Researcher: A histidine on an exposed strand marks this site on the target, an ATP-dependent zinc protease from Cyclobacteriaceae. The binder is a nanobody, numbered sequentially along its chain.

Target: MKIIGRKERIHLPDWGVKNIIAKVDTGAYTSSIHCSHIAVDDGGVLHFVVLDPSHKQYKNTVQQTSTYEVKKVTSSSGQSEMRYKVKTRVVIFEEEIEAEFTLTNRSEMKYPILLGRKLLKGRFLVDVSKMYLAKKSKRTAL

Starting design: QVQLVETGGGLVQPGGSLRLSCTASGFSISDYWMTWYRQAPGKQRELVAVIVDSGSATNYTDSVRGRFTISRDNTKNMVYLQMNSLKPEDTAVYYCNVLSRRSWGQGTQVTVSS

Predicted complex (target, then binder):
Amino acid sequence: MKIIGRKERIHLPDWGVKNIIAKVDTGAYTSSIHCSHIAVDDGGVLHFVVLDPSHKQYKNTVQQTSTYEVKKVTSSSGQSEMRYKVKTRVVIFEEEIEAEFTLTNRSEMKYPILLGRKLLKGRFLVDVSKMYLAKKSKRTAL
Amino acid sequence: QVQLVETGGGLVQPGGSLRLSCTASGFSISDYWMTWYRQAPGKQRELVAVIVDSGSATNYTDSVRGRFTISRDNTKNMVYLQMNSLKPEDTAVYYCNVLSRRSWGQGTQVTVSS
């Protein structure tokens, strides 16, 4: 198993997002990503905008998918919200992983991407004293 | 009464341009994602373009990307579709709508023909 630091740089090629910092969050089961806009149309197609203009990697493009899960999430305060989960490719350590992300609208977060235990399990050991270990493998394949 | 009225259609030569307008009444579009759809004879209605409520993000069906531009003016309660480099396959009735709304206006006919 590879060592992952508390923060790493990743790519999300399906969404055109390159070289963005993701924070490892062992307190979360499912990974999450900030989306500035999330809506479902009358045909059940999910439309969403990954990130927002404050992020350098923002593409101002509406993504869409017919393949997603809807999950009710209840906070410790007893409040509930509906969250959408989508699958996408994640590139980290030059390895492509299909991963699930909960879409959240949290415009004030410094790190808009959190990597949860579902992605980490069986793949990475977390060293909280380190970060950007994936960055050492900067050589692209020929 | 919630109403969306499409205008600006017409007959145009291949390579020409048209600008479609959508005027909303009975509600404010500022809270809604807006769309343009089109329906060619004998075909199902298809999404052409989408724009988020703030106007900051858009998307297009592949066949119009780079040629069509959706925009909105929330203060005038209007949505637009600028259509450039028109092709015969763009011939259809064009409809404006709110992303999640089920009812449709009459649309505006666009015909691209020599």
């Amino acid at each position: 198993m590879k060592i992952i630091g508390r923060k790493e740089r990743i790519h999300l090629p399906d969404w055109g997002v390159k070289n963005i910092i993701a924070k490892v969050d062992t307190g979360a089961y499912t990974s999450s990503i900030h989306c500035s806009h999330i809506a479902v149309d009358d045909g059940g197609v999910l439309h969403f905008v990954v990130l927002d203009p404050s992020h350098k990697q923002y593409k101002n493009t509406v993504q869409q998918t017919s393949t997603y899960e809807v999950k009710k999430v209840t906070s410790s305060s007893g409040q509930s919200e509906m969250r959408y989960k989508v699958k996408t490719r994640v590139v980290i350590f030059e390895e492509e992983i299909e991963a699930e992300f909960t879409l959240t609208n949290r415009s004030e977060m410094k790190y808009p991407i959190l990597l949860g235990r579902k992605l980490l399990k069986g793949r990475f050991l977390v060293d909280v004293s380190k970060m950007y270990l994936a960055k050492k493998s900067k050589r692209t394949a020929l | 009464q919630v109403q969306l009225v499409e205008t600006g259609g017409g007959l145009v030569q291949p390579g020409g341009s048209l600008r479609l307008s959508c005027t909303a009444s009975g509600f404010s579009i500022s809270d809604y994602w807006m769309t343009w759809y089109r329906q060619a004879p004998g075909k199902q209605r298809e999404l052409v373009a989408v724009i988020v409520d703030s106007g900051s993000a858009t998307n297009y069906t592949d066949s119009v990307r780079g040629r069509f531009t959706i925009s909105r003016d929330n203060t005038k309660n209007m949505v637009y579709l600028q259509m450039n480099s028109l092709k015969p396959e763009d011939t259809a009735v064009y409809y404006c709508n709110v992303l999640s709304r089920r009812s449709w206006g009459q649309g505006t006919q666009v015909t691209v023909s020599s």

How do they meet?

Modeller: The target's His37 touches the binder's Trp33 in CDR1, and Val52 and Asp53 in CDR2. CDR2 also runs alongside the target's Asn60 to Val62, while CDR3 reaches toward Asp41 and Asp42. All structures and binding changes here are computed, not measured.

Researcher: The first step is A57T/S100V. The binder's Ala57 rests against the target's Val49 and Asn60, and Ser100 grazes Val40 and Asp42. What happens?

Modeller: The variant is predicted to bind far worse and has no reliable pose. Threonine may crowd the space alanine fills, but either mutation could be responsible.

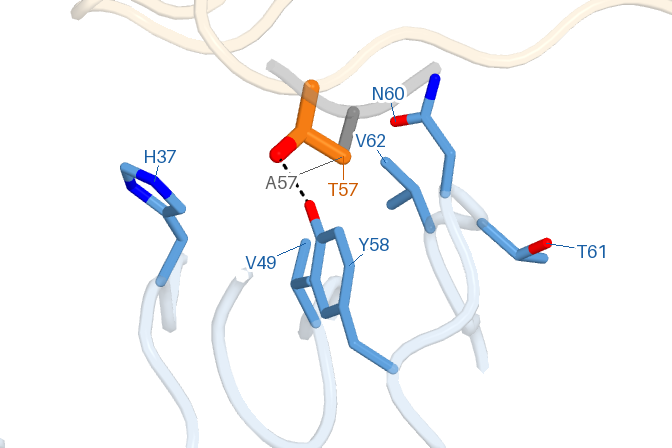
A57T near the target's Val49 and Asn60, with the old side chain gray, the new one orange and target residues blue. These views use one predicted model apiece and draw its polar contacts as dashes; the description keeps to bonds found in a majority of the models.

Researcher: What about V52I/R102I? Val52 leans on the target's His37, and Arg102 only brushes Asp42.

Modeller: That is expected to reduce affinity sharply. Ile52 still meets His37 and Ile102 lies against Asp42, so the contacts don't explain the drop. Losing a positive charge near an acidic loop might contribute.

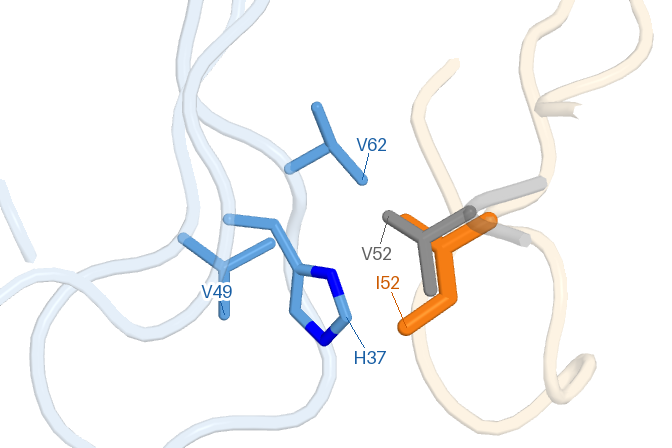
V52I beside the target's His37, Val49 and Val62.

Researcher: L99T/R102F changes Arg102 again, along with Leu99, which sits against the target's Ala39, Asp41 and His47. How does it fare?

Modeller: It is much less likely to bind, by the model, and cannot be placed with confidence. Shorter, more polar threonine may cover that patch poorly, though the arginine is gone too.

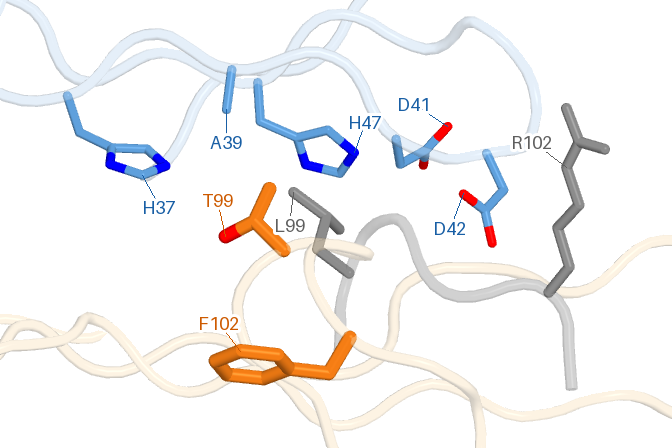
L99T/R102F near the target's Ala39, Asp41, Asp42 and His47.

Researcher: And L99N/R102W, replacing the same leucine and the same arginine beside Asp42?

Modeller: Predicted binding is far worse, with no dependable pose. Asparagine is close to leucine in size but polar, which hints that nonpolar character matters. The bulky tryptophan prevents a clean conclusion.

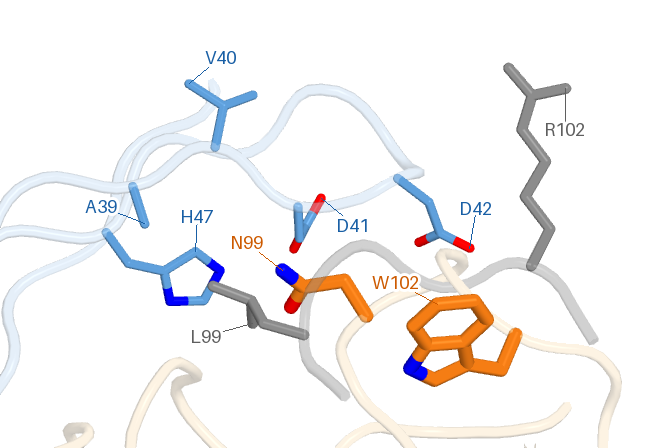
L99N/R102W laid onto the earlier design's pose, near the target's Ala39, Asp41, Asp42 and His47.

Researcher: Next is T58L alone. Thr58 forms backbone hydrogen bonds with the backbone of the target's Asn60 and Val62. Does its side chain matter?

Modeller: Apparently so: a large reduction in affinity is expected, and the pose becomes uncertain. Threonine branches close to the backbone and favors an extended strand, so it may hold CDR2 in the shape those bonds need.

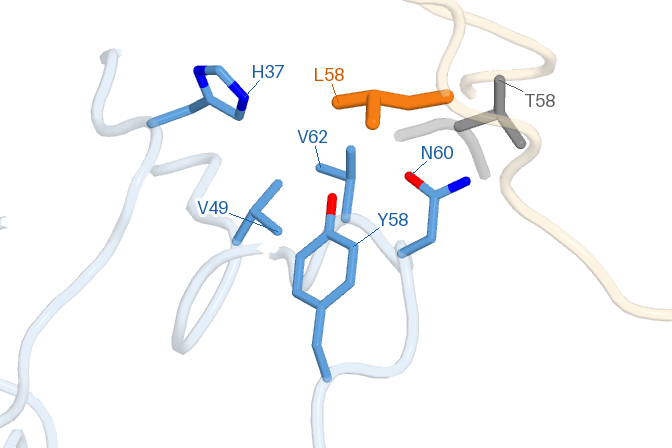
T58L alongside the target's Asn60 and Val62.

Researcher: W33Y/T58E alters that threonine together with Trp33, which spans the target's His37, Ile38, Ala39, His47 and Val62. What is the forecast?

Modeller: The design is predicted to bind much worse, and no trustworthy arrangement emerges. Glutamate may disturb the strand pairing, or tyrosine's hydroxyl may fit poorly against the target. This step cannot separate them.

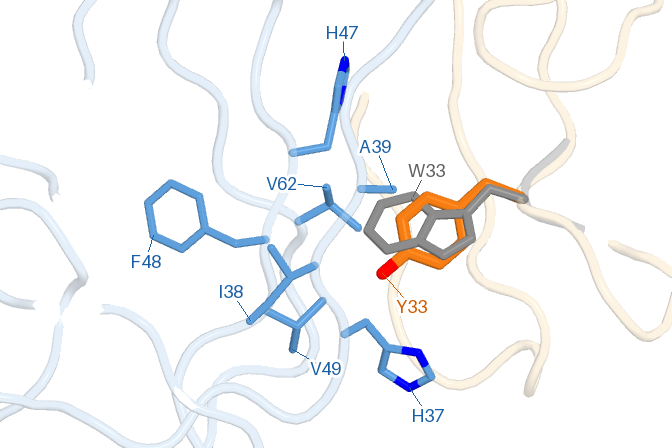
W33Y laid onto the earlier design's pose, facing the target's His37, Ala39, His47 and Val62.

Researcher: How about S54A/A57V? Ser54 sits at the edge of the target's His37, and Ala57 is against Val49 and Asn60.

Modeller: By the model, binding is far less likely, and the placement is unreliable. A branched residue at 57 again suggests crowding, although removing serine's hydroxyl could also matter.

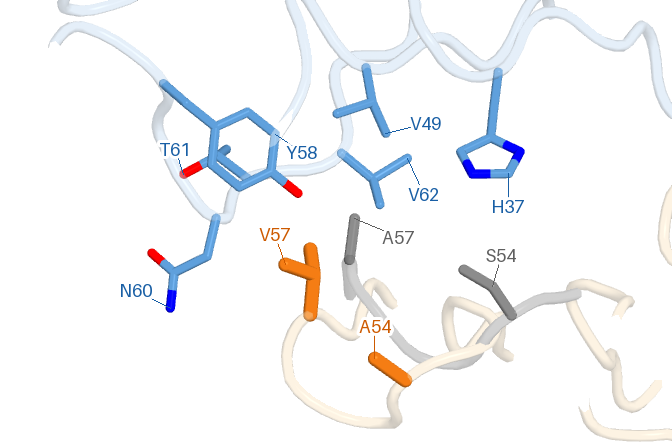
S54A/A57V near the target's His37, Val49 and Asn60.

Researcher: Then comes D53E/S100K. Asp53 hydrogen-bonds to the target's His37, and Ser100 lightly touches Val40 and Asp42. What follows?

Modeller: The pair is expected to enhance affinity, and both mutations enter the working design. Glu53 keeps the hydrogen bond and Lys100 remains marginal, so no new contact accounts for the gain. Glutamate's reach may suit His37, or lysine may complement the nearby aspartates.

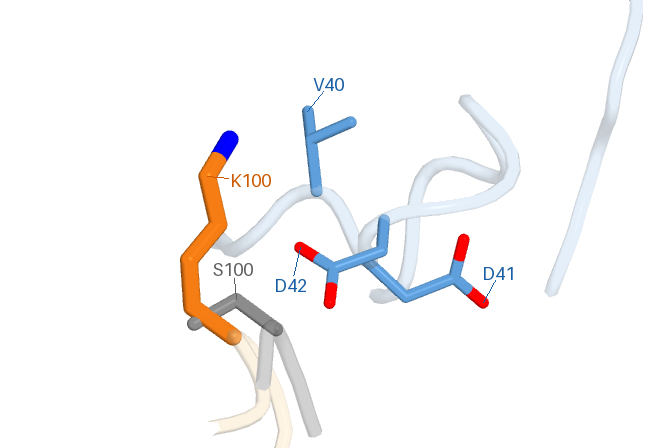
S100K beside the target's Val40, Asp41 and Asp42.

Researcher: From there, what does E53T/K100N do to that His37 bond and the light touch on Val40 and Asp42?

Modeller: It is predicted to bind far worse than the working design, without a credible pose. Threonine may be too short to reach His37, and asparagine lacks lysine's charge. The start also has a neutral residue at 100, so I suspect losing the acid at 53, though that is not isolated.

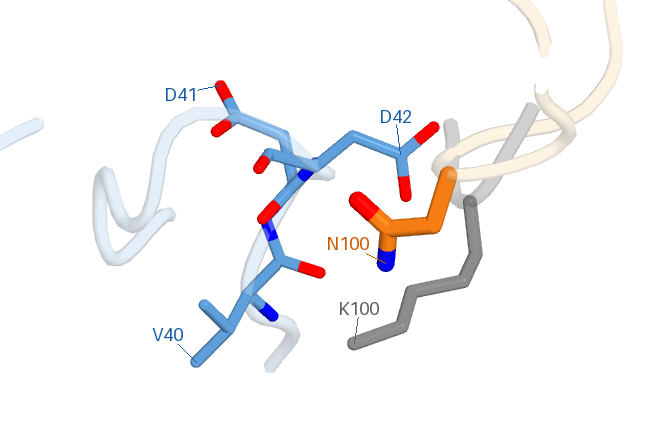
K100N laid onto the earlier design's pose, near the target's Val40, Asp41 and Asp42.

Researcher: Consider S56D/L99E. Ser56 has a backbone hydrogen bond to the target's Tyr58, and Leu99 covers Ala39, Asp41 and His47.

Modeller: Expected affinity falls steeply, and the binder has no settled position. Glu99 would bring negative charge beside Asp41, a plausible source of repulsion, but this step alone cannot apportion the loss.

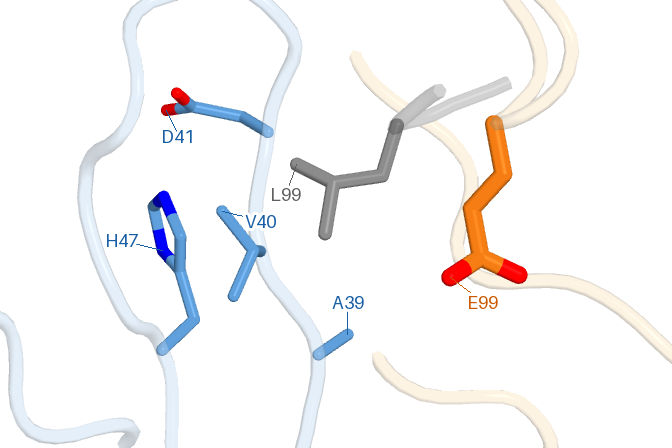
L99E laid onto the earlier design's pose, near the target's Ala39, Asp41 and His47.

Researcher: A57Q/L99K puts a positive charge on that leucine's patch and lengthens the alanine next to Val49 and Asn60. What does that give?

Modeller: A design much less likely to bind, by the model, with its pose in doubt. Any attraction between lysine and Asp41 may not repay the lost nonpolar packing, and glutamine may be too large for 57.

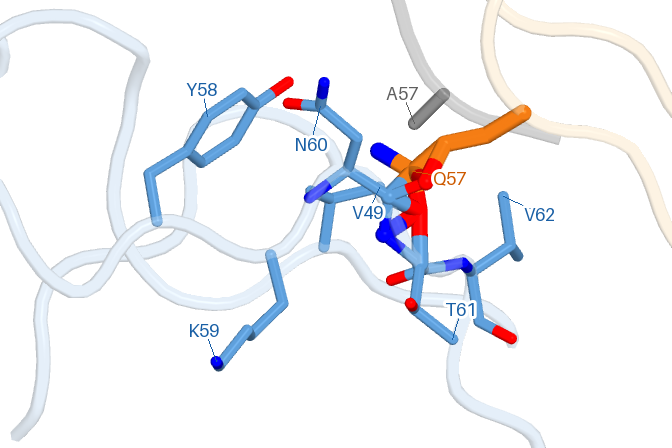
A57Q near the target's Val49, Tyr58 and Asn60.

Researcher: What about S56D by itself, at the serine whose backbone bonds to the target's Tyr58?

Modeller: It is predicted to bind better and joins the working design. Asp56 keeps that bond, adds a side-chain hydrogen bond to Tyr58 and gains a backbone bond to Asn60, probably securing CDR2 against this loop. Meanwhile, the binder's Arg102 takes over the salt bridge to Asp42 from Arg101. The result also points to L99E as the problem in the earlier pair.

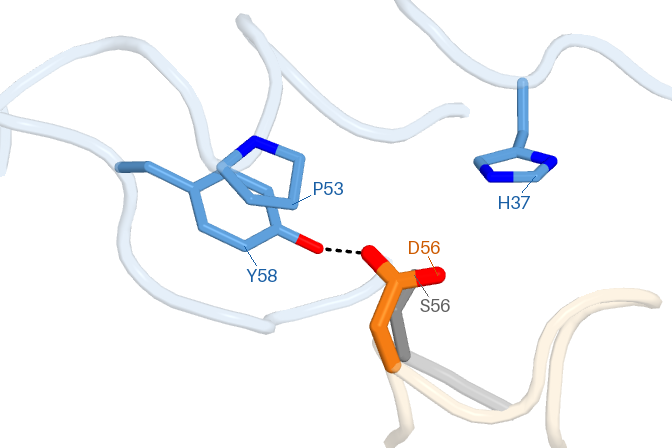
S56D near the target's Pro53 and Tyr58.

Researcher: Now W33F/N59D. Trp33 lies across the patch from His37 to Val62, while Asn59 touches the target's Val62 and hydrogen-bonds to its backbone. How do they do?

Modeller: Together they are expected to reduce affinity greatly. Phe33 keeps His37, Ala39 and His47 but loses Ile38 and Val62. Asp59 still touches Val62 and bonds to Gln64, yet the bond to Val62's backbone disappears, as does Asp56's to Asn60. Aspartate lacks asparagine's amide donor, which could loosen CDR2, though the smaller ring may contribute.

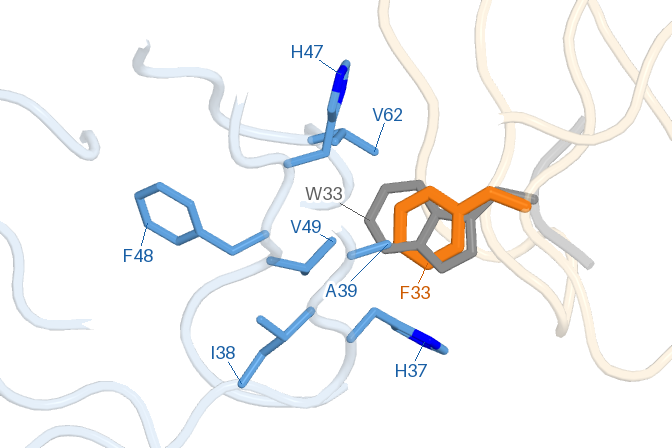
W33F facing the target's His37, Ile38, Ala39, His47 and Val62.

Researcher: And L99I alone? In the working design, Leu99 now contacts the target's Asp41 and His47.

Modeller: Predicted binding is essentially unchanged, so leucine stays. Ile99 keeps those contacts and reaches Ala39, while the Asp42 salt bridge returns from Arg102 to Arg101. A nonpolar side chain of the same size seems to serve equally well.

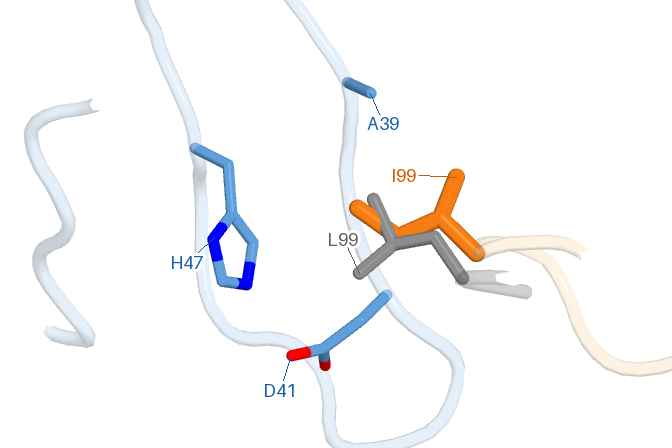
L99I against the target's Ala39, Asp41 and His47.

Researcher: What does L99D do in place of that leucine on Asp41 and His47?

Modeller: It makes binding far less likely, by the model, and leaves no convincing pose. Here the loss belongs to position 99 alone. Aspartate probably sacrifices nonpolar packing while repelling Asp41.

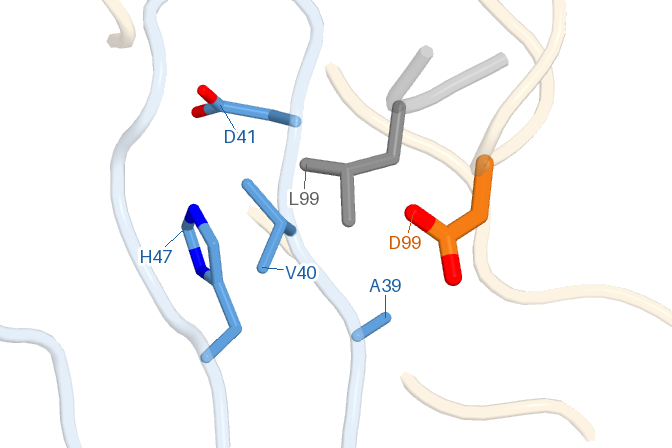
L99D near the target's Ala39, Asp41 and His47.

Researcher: Take W33F/L99I. Trp33 touches the target's His37, Ile38, Ala39, His47 and Val62, and Leu99 touches Asp41 and His47. What is the outcome?

Modeller: This combination is predicted to bind better and becomes the working design. Phe33 gives up only Val62, Ile99 adds Ala39, and the binder's Asn59 now also touches Gln64. Since L99I alone is neutral, phenylalanine appears to help when isoleucine is present, perhaps because they fit together over Ala39 and His47. That casts more suspicion on N59D in the earlier pair, although W33F is never tested alone.

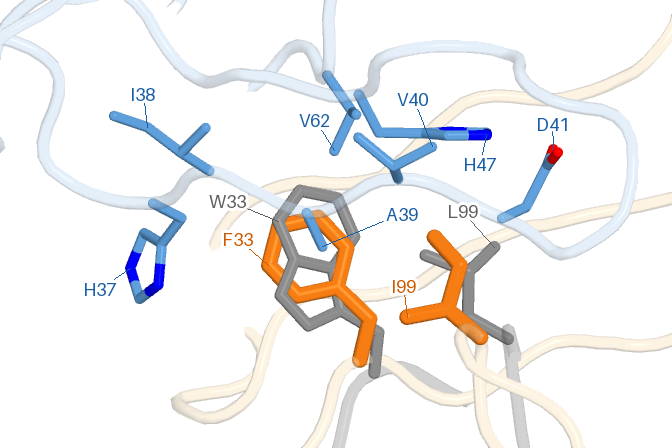
W33F/L99I against the target's His37, Ile38, Ala39, Asp41 and His47.

Researcher: Which design is best overall?

Modeller: That one, carrying W33F/D53E/S56D/L99I/S100K. It is predicted to bind far better than the start, with a confidently modelled interface.

Final design: QVQLVETGGGLVQPGGSLRLSCTASGFSISDYFMTWYRQAPGKQRELVAVIVESGDATNYTDSVRGRFTISRDNTKNMVYLQMNSLKPEDTAVYYCNVIKRRSWGQGTQVTVSS

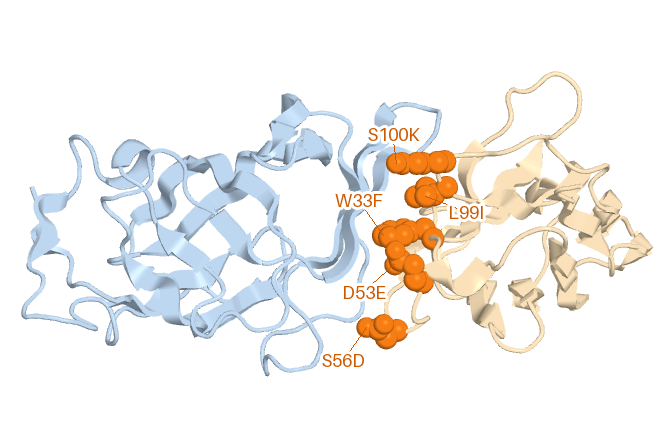
The whole final complex, with the target pale blue, the binder pale orange and the side chains that differ from the start as orange spheres.

Researcher: So what does this target want from a binder?

Modeller: The predictions favor nonpolar cover over the target's His37, Ala39 and His47, best supplied here by the binder's Phe33 and Ile99. Around His37 they favor Val52 for packing, with Glu53 and Ser54 for hydrogen bonds.

Along the target's Tyr58 to Val62, they favor a closely paired CDR2: aspartate at 56, small alanine at 57, strand-forming threonine at 58 and asparagine's amide at 59, with Val50 resting on Val62. Near the target's Asp42 they favor a basic CDR3, with Arg101 or Arg102 available for a salt bridge.

The clearest things to avoid are an acid at 99 and leucine at 58. Other polar residues at 99, larger ones at 57, threonine at 53, aspartate at 59 and hydrophobic replacements for Arg102 also accompany large predicted losses, but only in paired mutations, so those warnings are less certain.